The binder covers a patch of mixed character on 3-hydroxyacyl-[acyl-carrier-protein] dehydratase from Fructilactobacillus fructivorans. Part of it is a largely nonpolar surface formed by a helix and the surrounding loops, and alongside runs an exposed strand edge rich in charged side chains. The binder is a miniprotein of 68 residues.

Target sequence: MEQLSIDKIMEILPNKNPTLFVDRVDQLTPGESIDAVKNVTANENYFQGHFPGFPLMPGVLIVETLSQVASILILKSINEDPQKKETKLDKTKNVKFRHMVRPGDTLKVHVDLKEAANGRYVVAADGEVDGNKACSATLEFSLANRLD

Starting binder sequence: MSEEKMREVATVLIPMEEEGLFIKKLLELNKPLESLDMDGKNITLVRKYVKIDGKLYKKVTLYIDEEQ

Predicted starting complex, target first:
């Protein structure tokens, strides 16, 4: 069981602010699962215009958050140097949003690795807020060499 | 492929050389995504990497899955 701070996450993922959405990893079991956190704050740029007087985290960015957590799991599950590789999200299937995500919420993400073979990775990803399922999706990835 | 039951709803091209536009371009899909989810549709997003005139793009396409 491994915990990762933001500094370690930044070493694993190529994403940088403002496109990095994962704040910490609370539990990581390579080849199996990950639990991670996105703290949703009032000052994030994407609330301007979505929606005035009623800020909501956009669903596409919730999906991006799930993808980044999944990428950490995949990169920590391979037998190669994770800093030489990056994930490519190929497909997101069965996307559901069941609960709004708002400023002040902590989005808790859980990802299970379901398939890992022939350079293809399939995960089940879920997000929750205050014990309520907020979102779920199946994500499919491939790997590529990190090219800048 | 299961895509034979899918209908394209929207697509965006995100230039890889202008990664600073990633969030802005991705957000162009947000309204149709949330609307289709509210309508109870099964949603699929597909990403492909395409090269147009020597430049690389992420092509993100929003589909709905329609069950018979």
């Amino acid at each position: 069981m491994e915990q990762l701070s933001i500094d370690k996450i930044m070493e694993i993922l190529p994403n940088k602010n403002p496109t990095l959405f994962v704040d910490r990893v609370d539990q990581l079991t390579p080849g199996e699962s990950i639990d991670a956190v996105k703290n949703v704050t009032a000052n994030e740029n994407y609330f301007q215009g979505h929606f005035p007087g009623f800020p909501l985290m956009p669903g596409v960015l919730i999906v991006e958050t799930l993808s980044q957590v999944a990428s950490i799991l995949i990169l920590k599950s391979i037998n190669e140097d994770p800093q030489k590789k990056e994930t490519k999200l190929d497909k997101t299937k069965n996307v559901k949003f069941r609960h709004m995500v708002r400023p002040g919420d902590t989005l808790k993400v859980h990802v299970d690795l379901k398939e890992a073979a022939n350079g293809r990775y399939v995960v089940a990803a879920d997000g929750e807020v205050d014990g309520n399922k907020a979102c779920s999706a199946t994500l499919e990835f491939s790997l590529a060499n990190r090219l800048d | 492929m299961s895509e034979e039951k899918m209908r394209e709803v929207a697509t965006v091209l995100i230039p890889m050389e202008e990664e600073g536009l990633f969030i802005k371009k991705l957000l162009e899909l947000n309204k149709p995504l949330e609307s289709l989810d509210m309508d109870g549709k099964n949603i699929t997003l597909v990403r492909k990497y395409v090269k147009i005139d020597g430049k690389l793009y992420k092509k993100v396409t929003l589909y709905i899955d329609e069950e018979q």

The binder's first helix lays F22, I23, L26, L27 and L33 against the target, on a surface that includes T19, F21, P58, V60, L61 and F97. From the same helix, N30, E34 and D37 make hydrogen bonds to target H50 and nearby backbone. The binder's second strand pairs with the target's strand edge from D90 to N94, and binder R47 forms a salt bridge with target E64.

All structures and binding effects described here come from calculation, and only experiments could confirm them. Each variant carries one or two replacements in the binder and is compared with the parent, the best design up to that point.

## Variant 1: K41N+T44R

Binder K41 sits in a loop and only grazes target K96, while T44, on the second strand, rests against target K91. Replacing both is predicted to be deleterious, so the starting design remains the parent. N41 is as peripheral as the lysine was. R44 packs against target K93 but brings its positive charge close to K91. Repulsion on this lysine-rich edge is a plausible cause, although the two replacements are not tested separately.

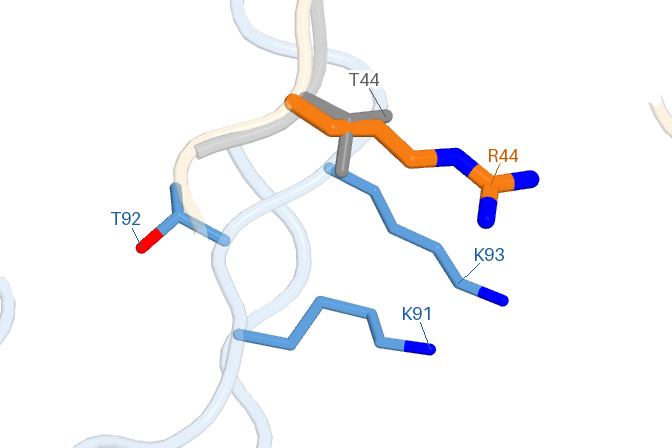
T44R near target K91, T92 and K93, with the old side chain in gray, the new one in orange and target residues in blue. These views use one predicted model apiece and draw its polar contacts as dashes; the text counts only contacts that most of the models share.

## Variant 2: I43A+L45F

Both positions lie on the pairing strand: I43 makes a backbone hydrogen bond with target N94, and L45 makes one with target T92 while packing against it. This variant underperforms in silico. The strand stays paired, and F45 reaches further, to target V60 and V95. However, binder E34 loses its bond to target G59, and D37 loses hold of target F97. The ring may crowd the neighboring helix, or the smaller A43 may support it less well.

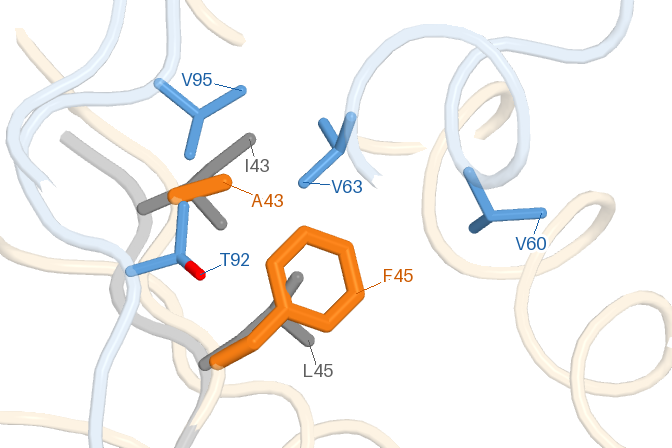
L45F and I43A beside target V60, V63, T92 and V95.

## Variant 3: T44W

Tryptophan replaces the small, branched threonine that touches target K91. The result is a large predicted loss. W44 packs on target D90 and K91, but the backbone bond between binder I43 and target N94 disappears, as does the packing of L45 on target T92. The bulky ring appears to gain surface contact at the expense of the strand pairing around it.

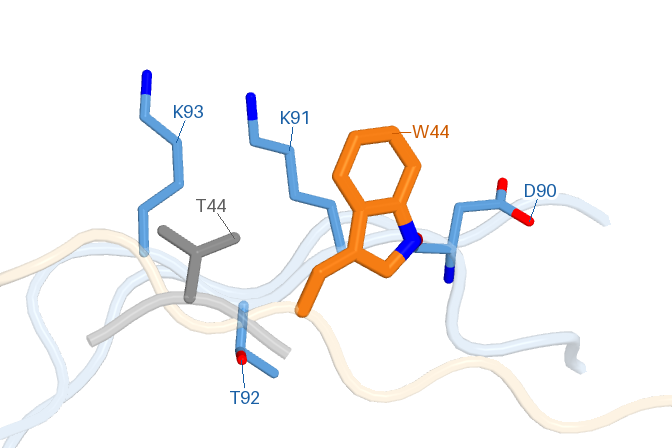
T44W alongside target D90, K91, T92 and K93.

## Variant 4: E19P+Y49R

Binder E19, in the first helix, has no lasting contact with the target, and Y49, on the second strand, leans on target K88. The pair is predicted to be beneficial, and this variant becomes the parent. R49 keeps the K88 contact and adds a salt bridge to target E86, while P19 just brushes target T19. Elsewhere, binder L27 picks up target Y46 and T44 lets go of K91. The charge pair is an appealing explanation, but proline could also help by stiffening the start of the helix, so neither can be given the credit alone.

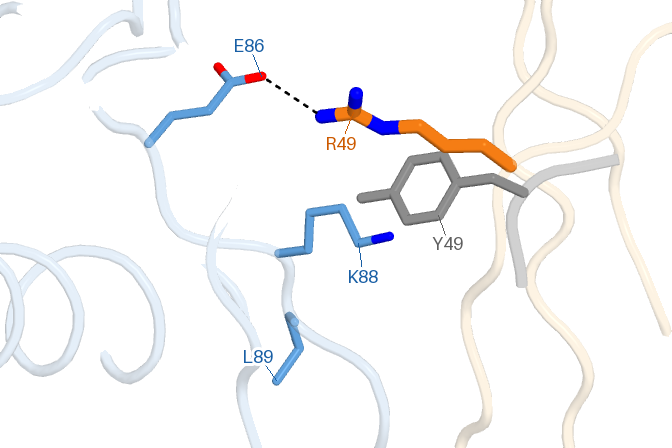
Y49R with target E86, K88 and L89.

## Variant 5: N30Q+L45Y

Binder N30 packs on target P58 and V60 and hydrogen-bonds to H50 and to the backbone of G59 and V60. Its replacement is combined with one at L45, the partner of target T92. The calculation disfavors the combination. Q30 retains only the V60 packing. Y45 reaches target V60 and V95, while binder L33 loses V60 and F97. Glutamine has the same amide as asparagine, but its extra carbon probably carries that group out of position, and the ring may add crowding.

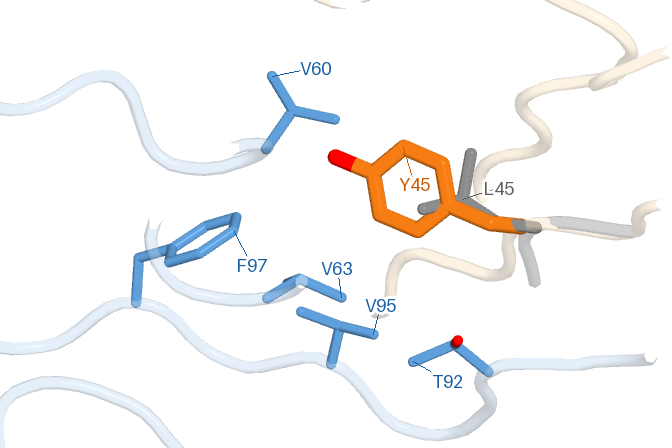
L45Y among target V60, V63, T92, V95 and F97.

## Variant 6: M16E

M16 lies in a binder loop and makes no persistent contact with the target. Glutamate here is predicted to be neutral, and the parent is kept. E16 also stays clear of the target. Binder R49 loses its contacts with target E86 and K88 in this model without an evident penalty, a reason for caution about how much that salt bridge contributes.

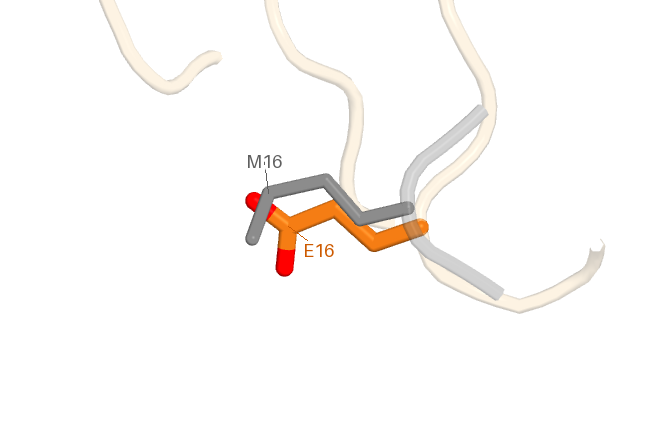
M16E, with no target residue near enough to be drawn.

## Variant 7: L27T

In the parent, helix residue L27 packs against target Y46, P58 and L61. Threonine is strongly disfavored by the calculation. T27 reaches only P58. Shorter and more polar than leucine, it likely leaves this hydrophobic patch poorly filled.

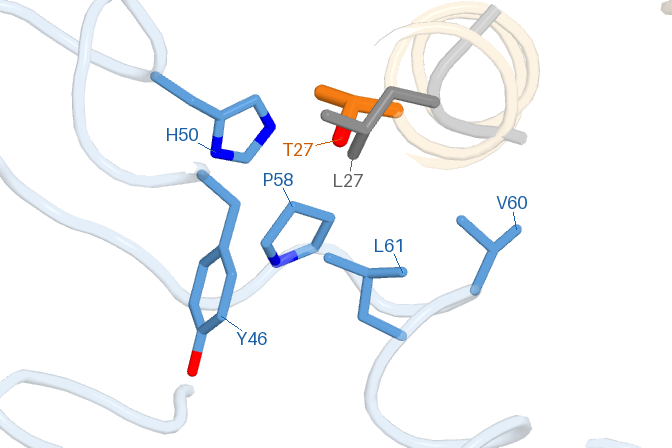
L27T facing target Y46, H50, P58, V60 and L61.

## Variant 8: L45K

This variant puts a charged side chain at L45, which packs on target T92 and shares a backbone bond with it. It underperforms in silico by a wide margin. K45 keeps both interactions, and the only contact lost is the bond from binder E34 to target H50, so the contacts say little about the size of the effect. A likely cost is placing a charge in nonpolar surroundings near target V63.

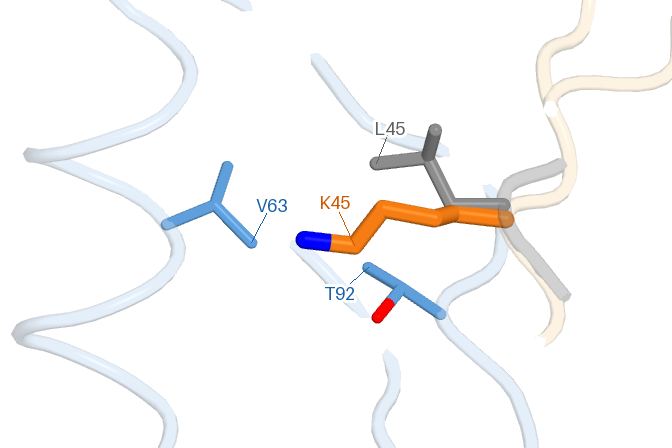
L45K next to target V63 and T92.

## Variant 9: L27A+L45Y

Alanine trims the leucine that covers target Y46, P58 and L61, and tyrosine enlarges the leucine beside target T92. Together they give a large predicted loss. A27 touches only P58, and although Y45 adds target V60 and V95, binder N30 loses its bonds to target H50 and G59. The result agrees with L27T in suggesting that position 27 needs nonpolar bulk, though the tyrosine may share the blame.

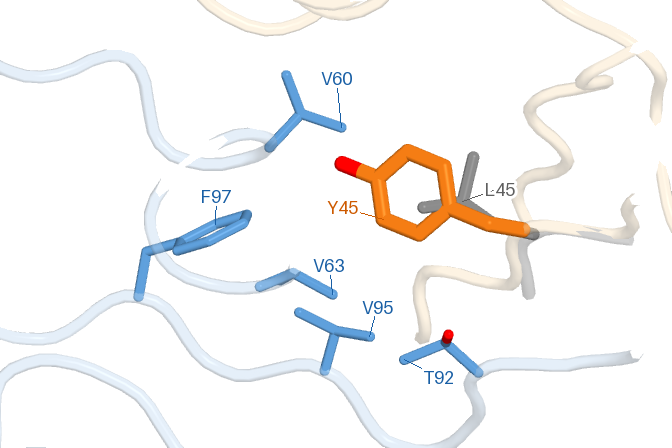
L45Y with target V60, V63, T92, V95 and F97 around it.

## Variant 10: R47K

Binder R47 forms the salt bridge with target E64, packs on L89 and makes a backbone bond with D90. Lysine, which keeps the charge, is predicted to be strongly deleterious. K47 still pairs with E64, but its backbone bond moves to target L89. Further along, binder I43 loses its bond to target N94, and D37 its bond to F97. The preserved charge is not enough, and the loss may reflect disturbed strand pairing.

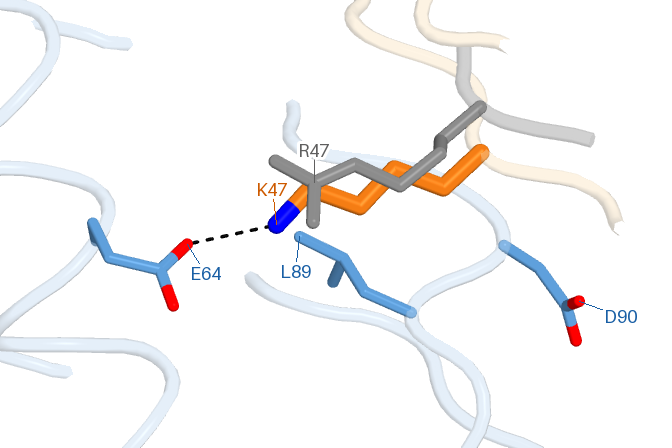
R47K near target E64, L89 and D90.

## Variant 11: L26V+N30G

These helix positions lie one turn apart, with L26 on target V60 and N30 bonded to target H50, G59 and V60. Shrinking both is heavily disfavored by the calculation. V26 touches V60 and L61, but G30 makes almost no contact. The binder shifts on the target, and its I23 leaves target P18, F21 and L61. Glycine removes the hydrogen-bonding side chain and tends to weaken helices, and either effect could contribute to the movement.

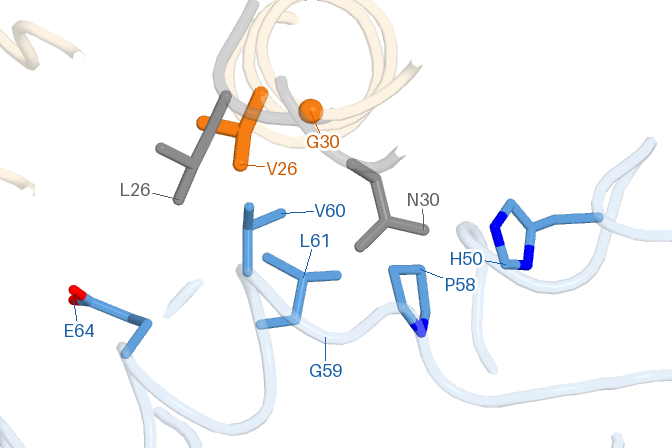
N30G and L26V opposite target H50, P58, G59, V60, L61 and E64.

## Variant 12: E34D+I43S

Binder E34 hydrogen-bonds to target H50 and the backbone of G59, while I43 pairs with the backbone of target N94. The outcome is a predicted loss. D34 only skims target G59 and F97, and S43 only skims T92 and K93, with the earlier bonds gone. Aspartate is probably too short to reach, and serine is less suited to a strand than isoleucine. Their shares of the loss cannot be separated.

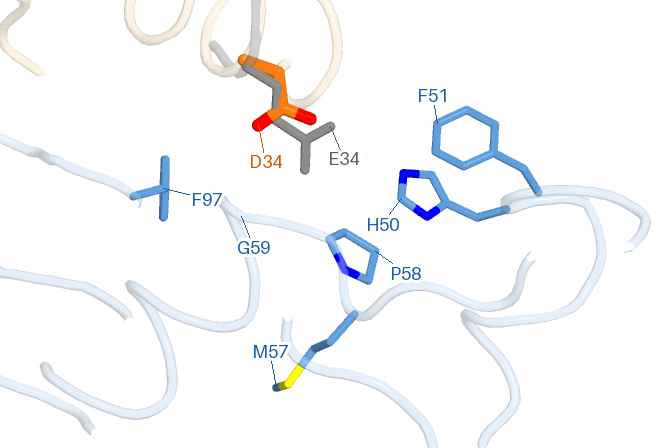
E34D near target H50, F51, M57, P58, G59 and F97.

## Variant 13: F22G

F22, early in the binder's helix, lies against target T19 and E64. With glycine there, the design falls far short of the parent in silico. G22 has no stable contact, and the rest of the interface is unchanged. The penalty therefore seems local, arising from lost packing and perhaps a more flexible helix.

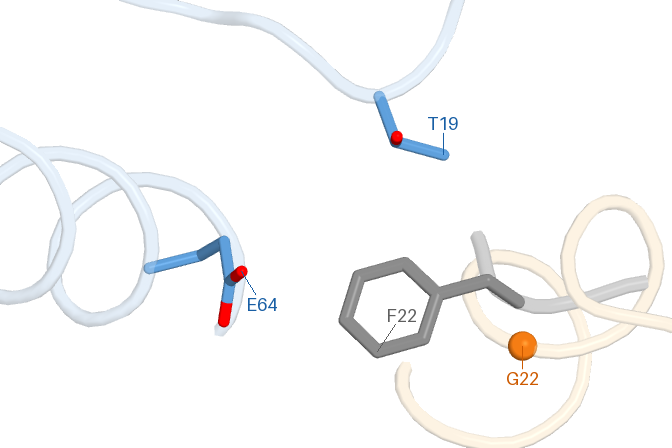
F22G beside target T19 and E64.

## Variant 14: N30T+L33N

Threonine replaces N30, the partner of target H50, G59 and V60, and asparagine replaces L33, which packs on target V60 and F97. The pair is predicted to be highly deleterious. T30 keeps only the V60 packing, N33 disengages, and the binder settles in a different position where its D37 no longer holds target F97. Losing polar and hydrophobic contacts together probably unseats the middle of the helix.

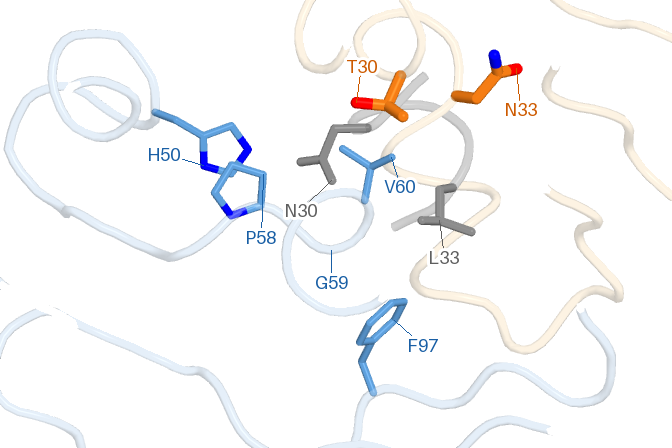
N30T and L33N facing target H50, P58, G59, V60 and F97.

## Variant 15: R47E

This replacement reverses the charge of the arginine that pairs with target E64 and contacts L89 and D90. It is predicted to be neutral, and the parent stays. E47 gives up the salt bridge but keeps the L89 packing and the backbone bond to D90. Lysine kept the bridge, moved that bond and fared much worse, so the strand pairing may matter more here than the charge. The contacts do not explain why an acid is tolerated so near E64.

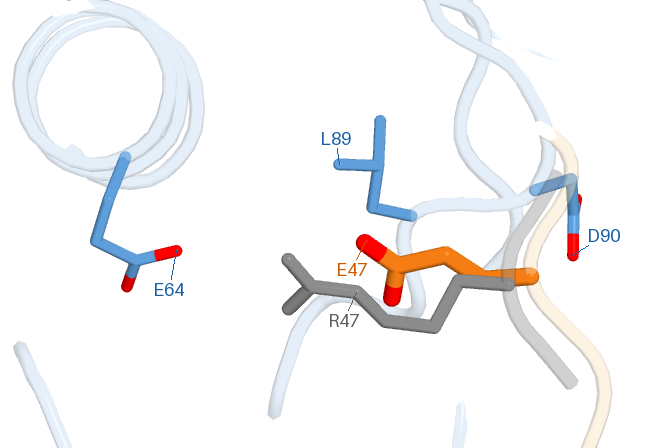
R47E near target E64, L89 and D90.

## Variant 16: L45Y+R49D

L45 contacts target T92, and R49 bridges to target E86 while resting on K88. Replacing the two produces a large predicted loss. D49 finds a salt bridge of its own with K88, and Y45 packs on target V60, V63, T92 and V95, but binder N30 loses its bonds to target H50, G59 and V60. Every variant with a ring at position 45 loses some helix contacts, which suggests crowding, although none tests the ring alone.

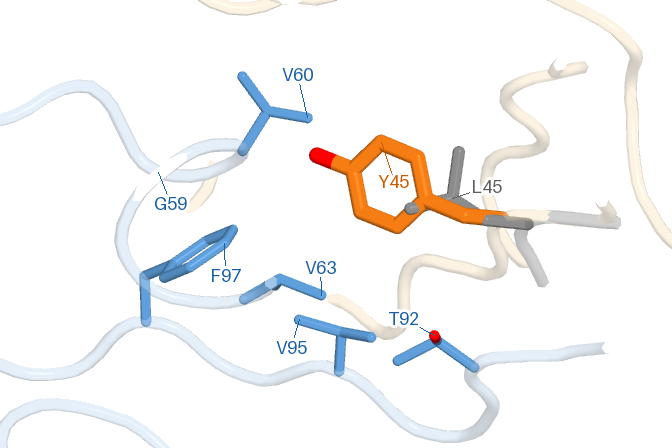
L45Y among target G59, V60, V63, T92, V95 and F97.

## Variant 17: D37V

D37, toward the end of the binder's helix, touches target F97 and hydrogen-bonds to its backbone. The valine variant outperforms the parent in silico and takes its place. V37 packs across target V95, K96 and F97. Binder I43 now packs on V95 and T44 on K93, although the bonds from I43 to target N94 and from E34 to target H50 are lost, as is L27's contact with target Y46. A nonpolar side chain probably suits this spot better than a partly buried carboxylate, even at the price of hydrogen bonds.

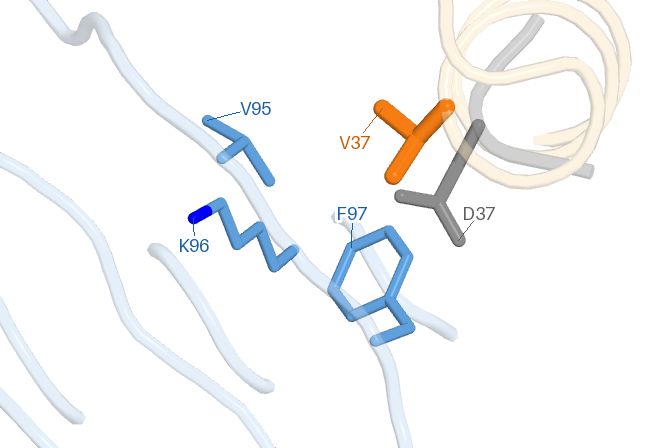
D37V against target V95, K96 and F97.

## Variant 18: E3Y+F22M

Binder E3 is in a loop with no steady target contact, and F22 covers target T19 and E64. The calculation finds no clear difference from the parent, which is retained. Y3 stays off the interface, and M22 keeps the contacts of the phenylalanine. Taken with F22G, this suggests that position 22 needs a sizable nonpolar side chain, which need not be aromatic.

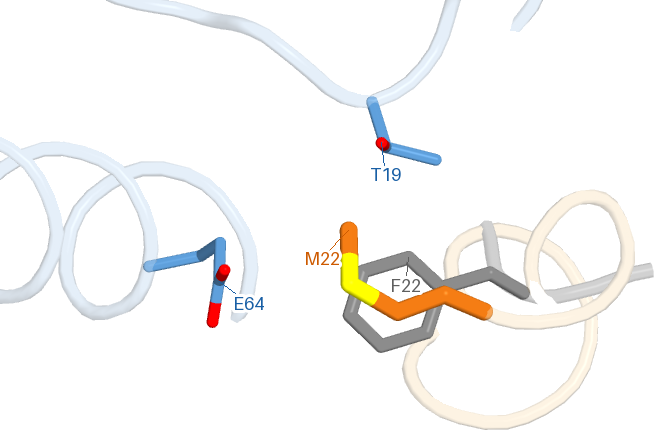
F22M beside target T19 and E64.

## What the target asks of a binder

The best design overall is variant 17, which carries E19P+Y49R+D37V. It is predicted to be a large gain over the starting design, and its interface is modelled with confidence.

Final binder sequence: MSEEKMREVATVLIPMEEPGLFIKKLLELNKPLESLVMDGKNITLVRKRVKIDGKLYKKVTLYIDEEQ

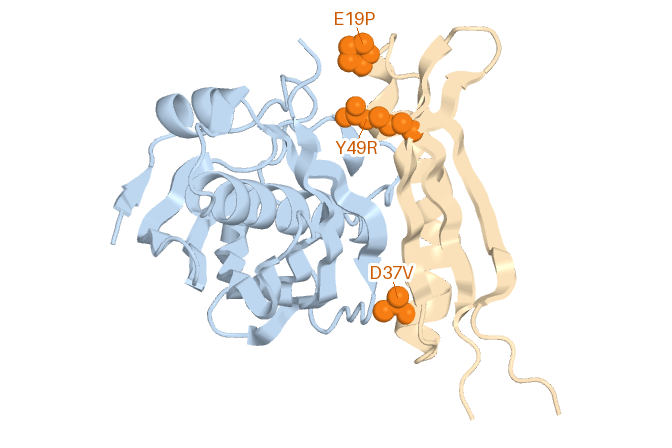
The final complex, with the target in pale blue, the binder in pale orange and the side chains that differ from the start as orange spheres.

The predictions favor a helix with a well-filled hydrophobic face: phenylalanine or methionine at binder position 22, leucine at 27 against target P58 and L61, and valine at 37 against target V95, K96 and F97. Binder I23, L26 and L33 complete that face, though none is tested alone. Amid them, the calculation prefers asparagine at 30, bonded to target H50 and the backbone of G59 and V60, with glutamate at 34 also reaching G59. Every variant that alters either is predicted to lose ground, always alongside another replacement.

On the binder's strand, the predictions favor keeping the backbone paired with target D90 and T92, with isoleucine at 43, a compact threonine at 44 and leucine at 45. Position 47 accepts arginine or glutamate. Arginine at 49 complements target E86, although its predicted benefit is seen only together with P19.

The changes to avoid, by these calculations, are small residues at binder positions 22 and 27, bulky ones at 44, lysine at 45 or 47, and probably rings at 45. Added contacts are favored only when the helix and the strand both stay seated on the target.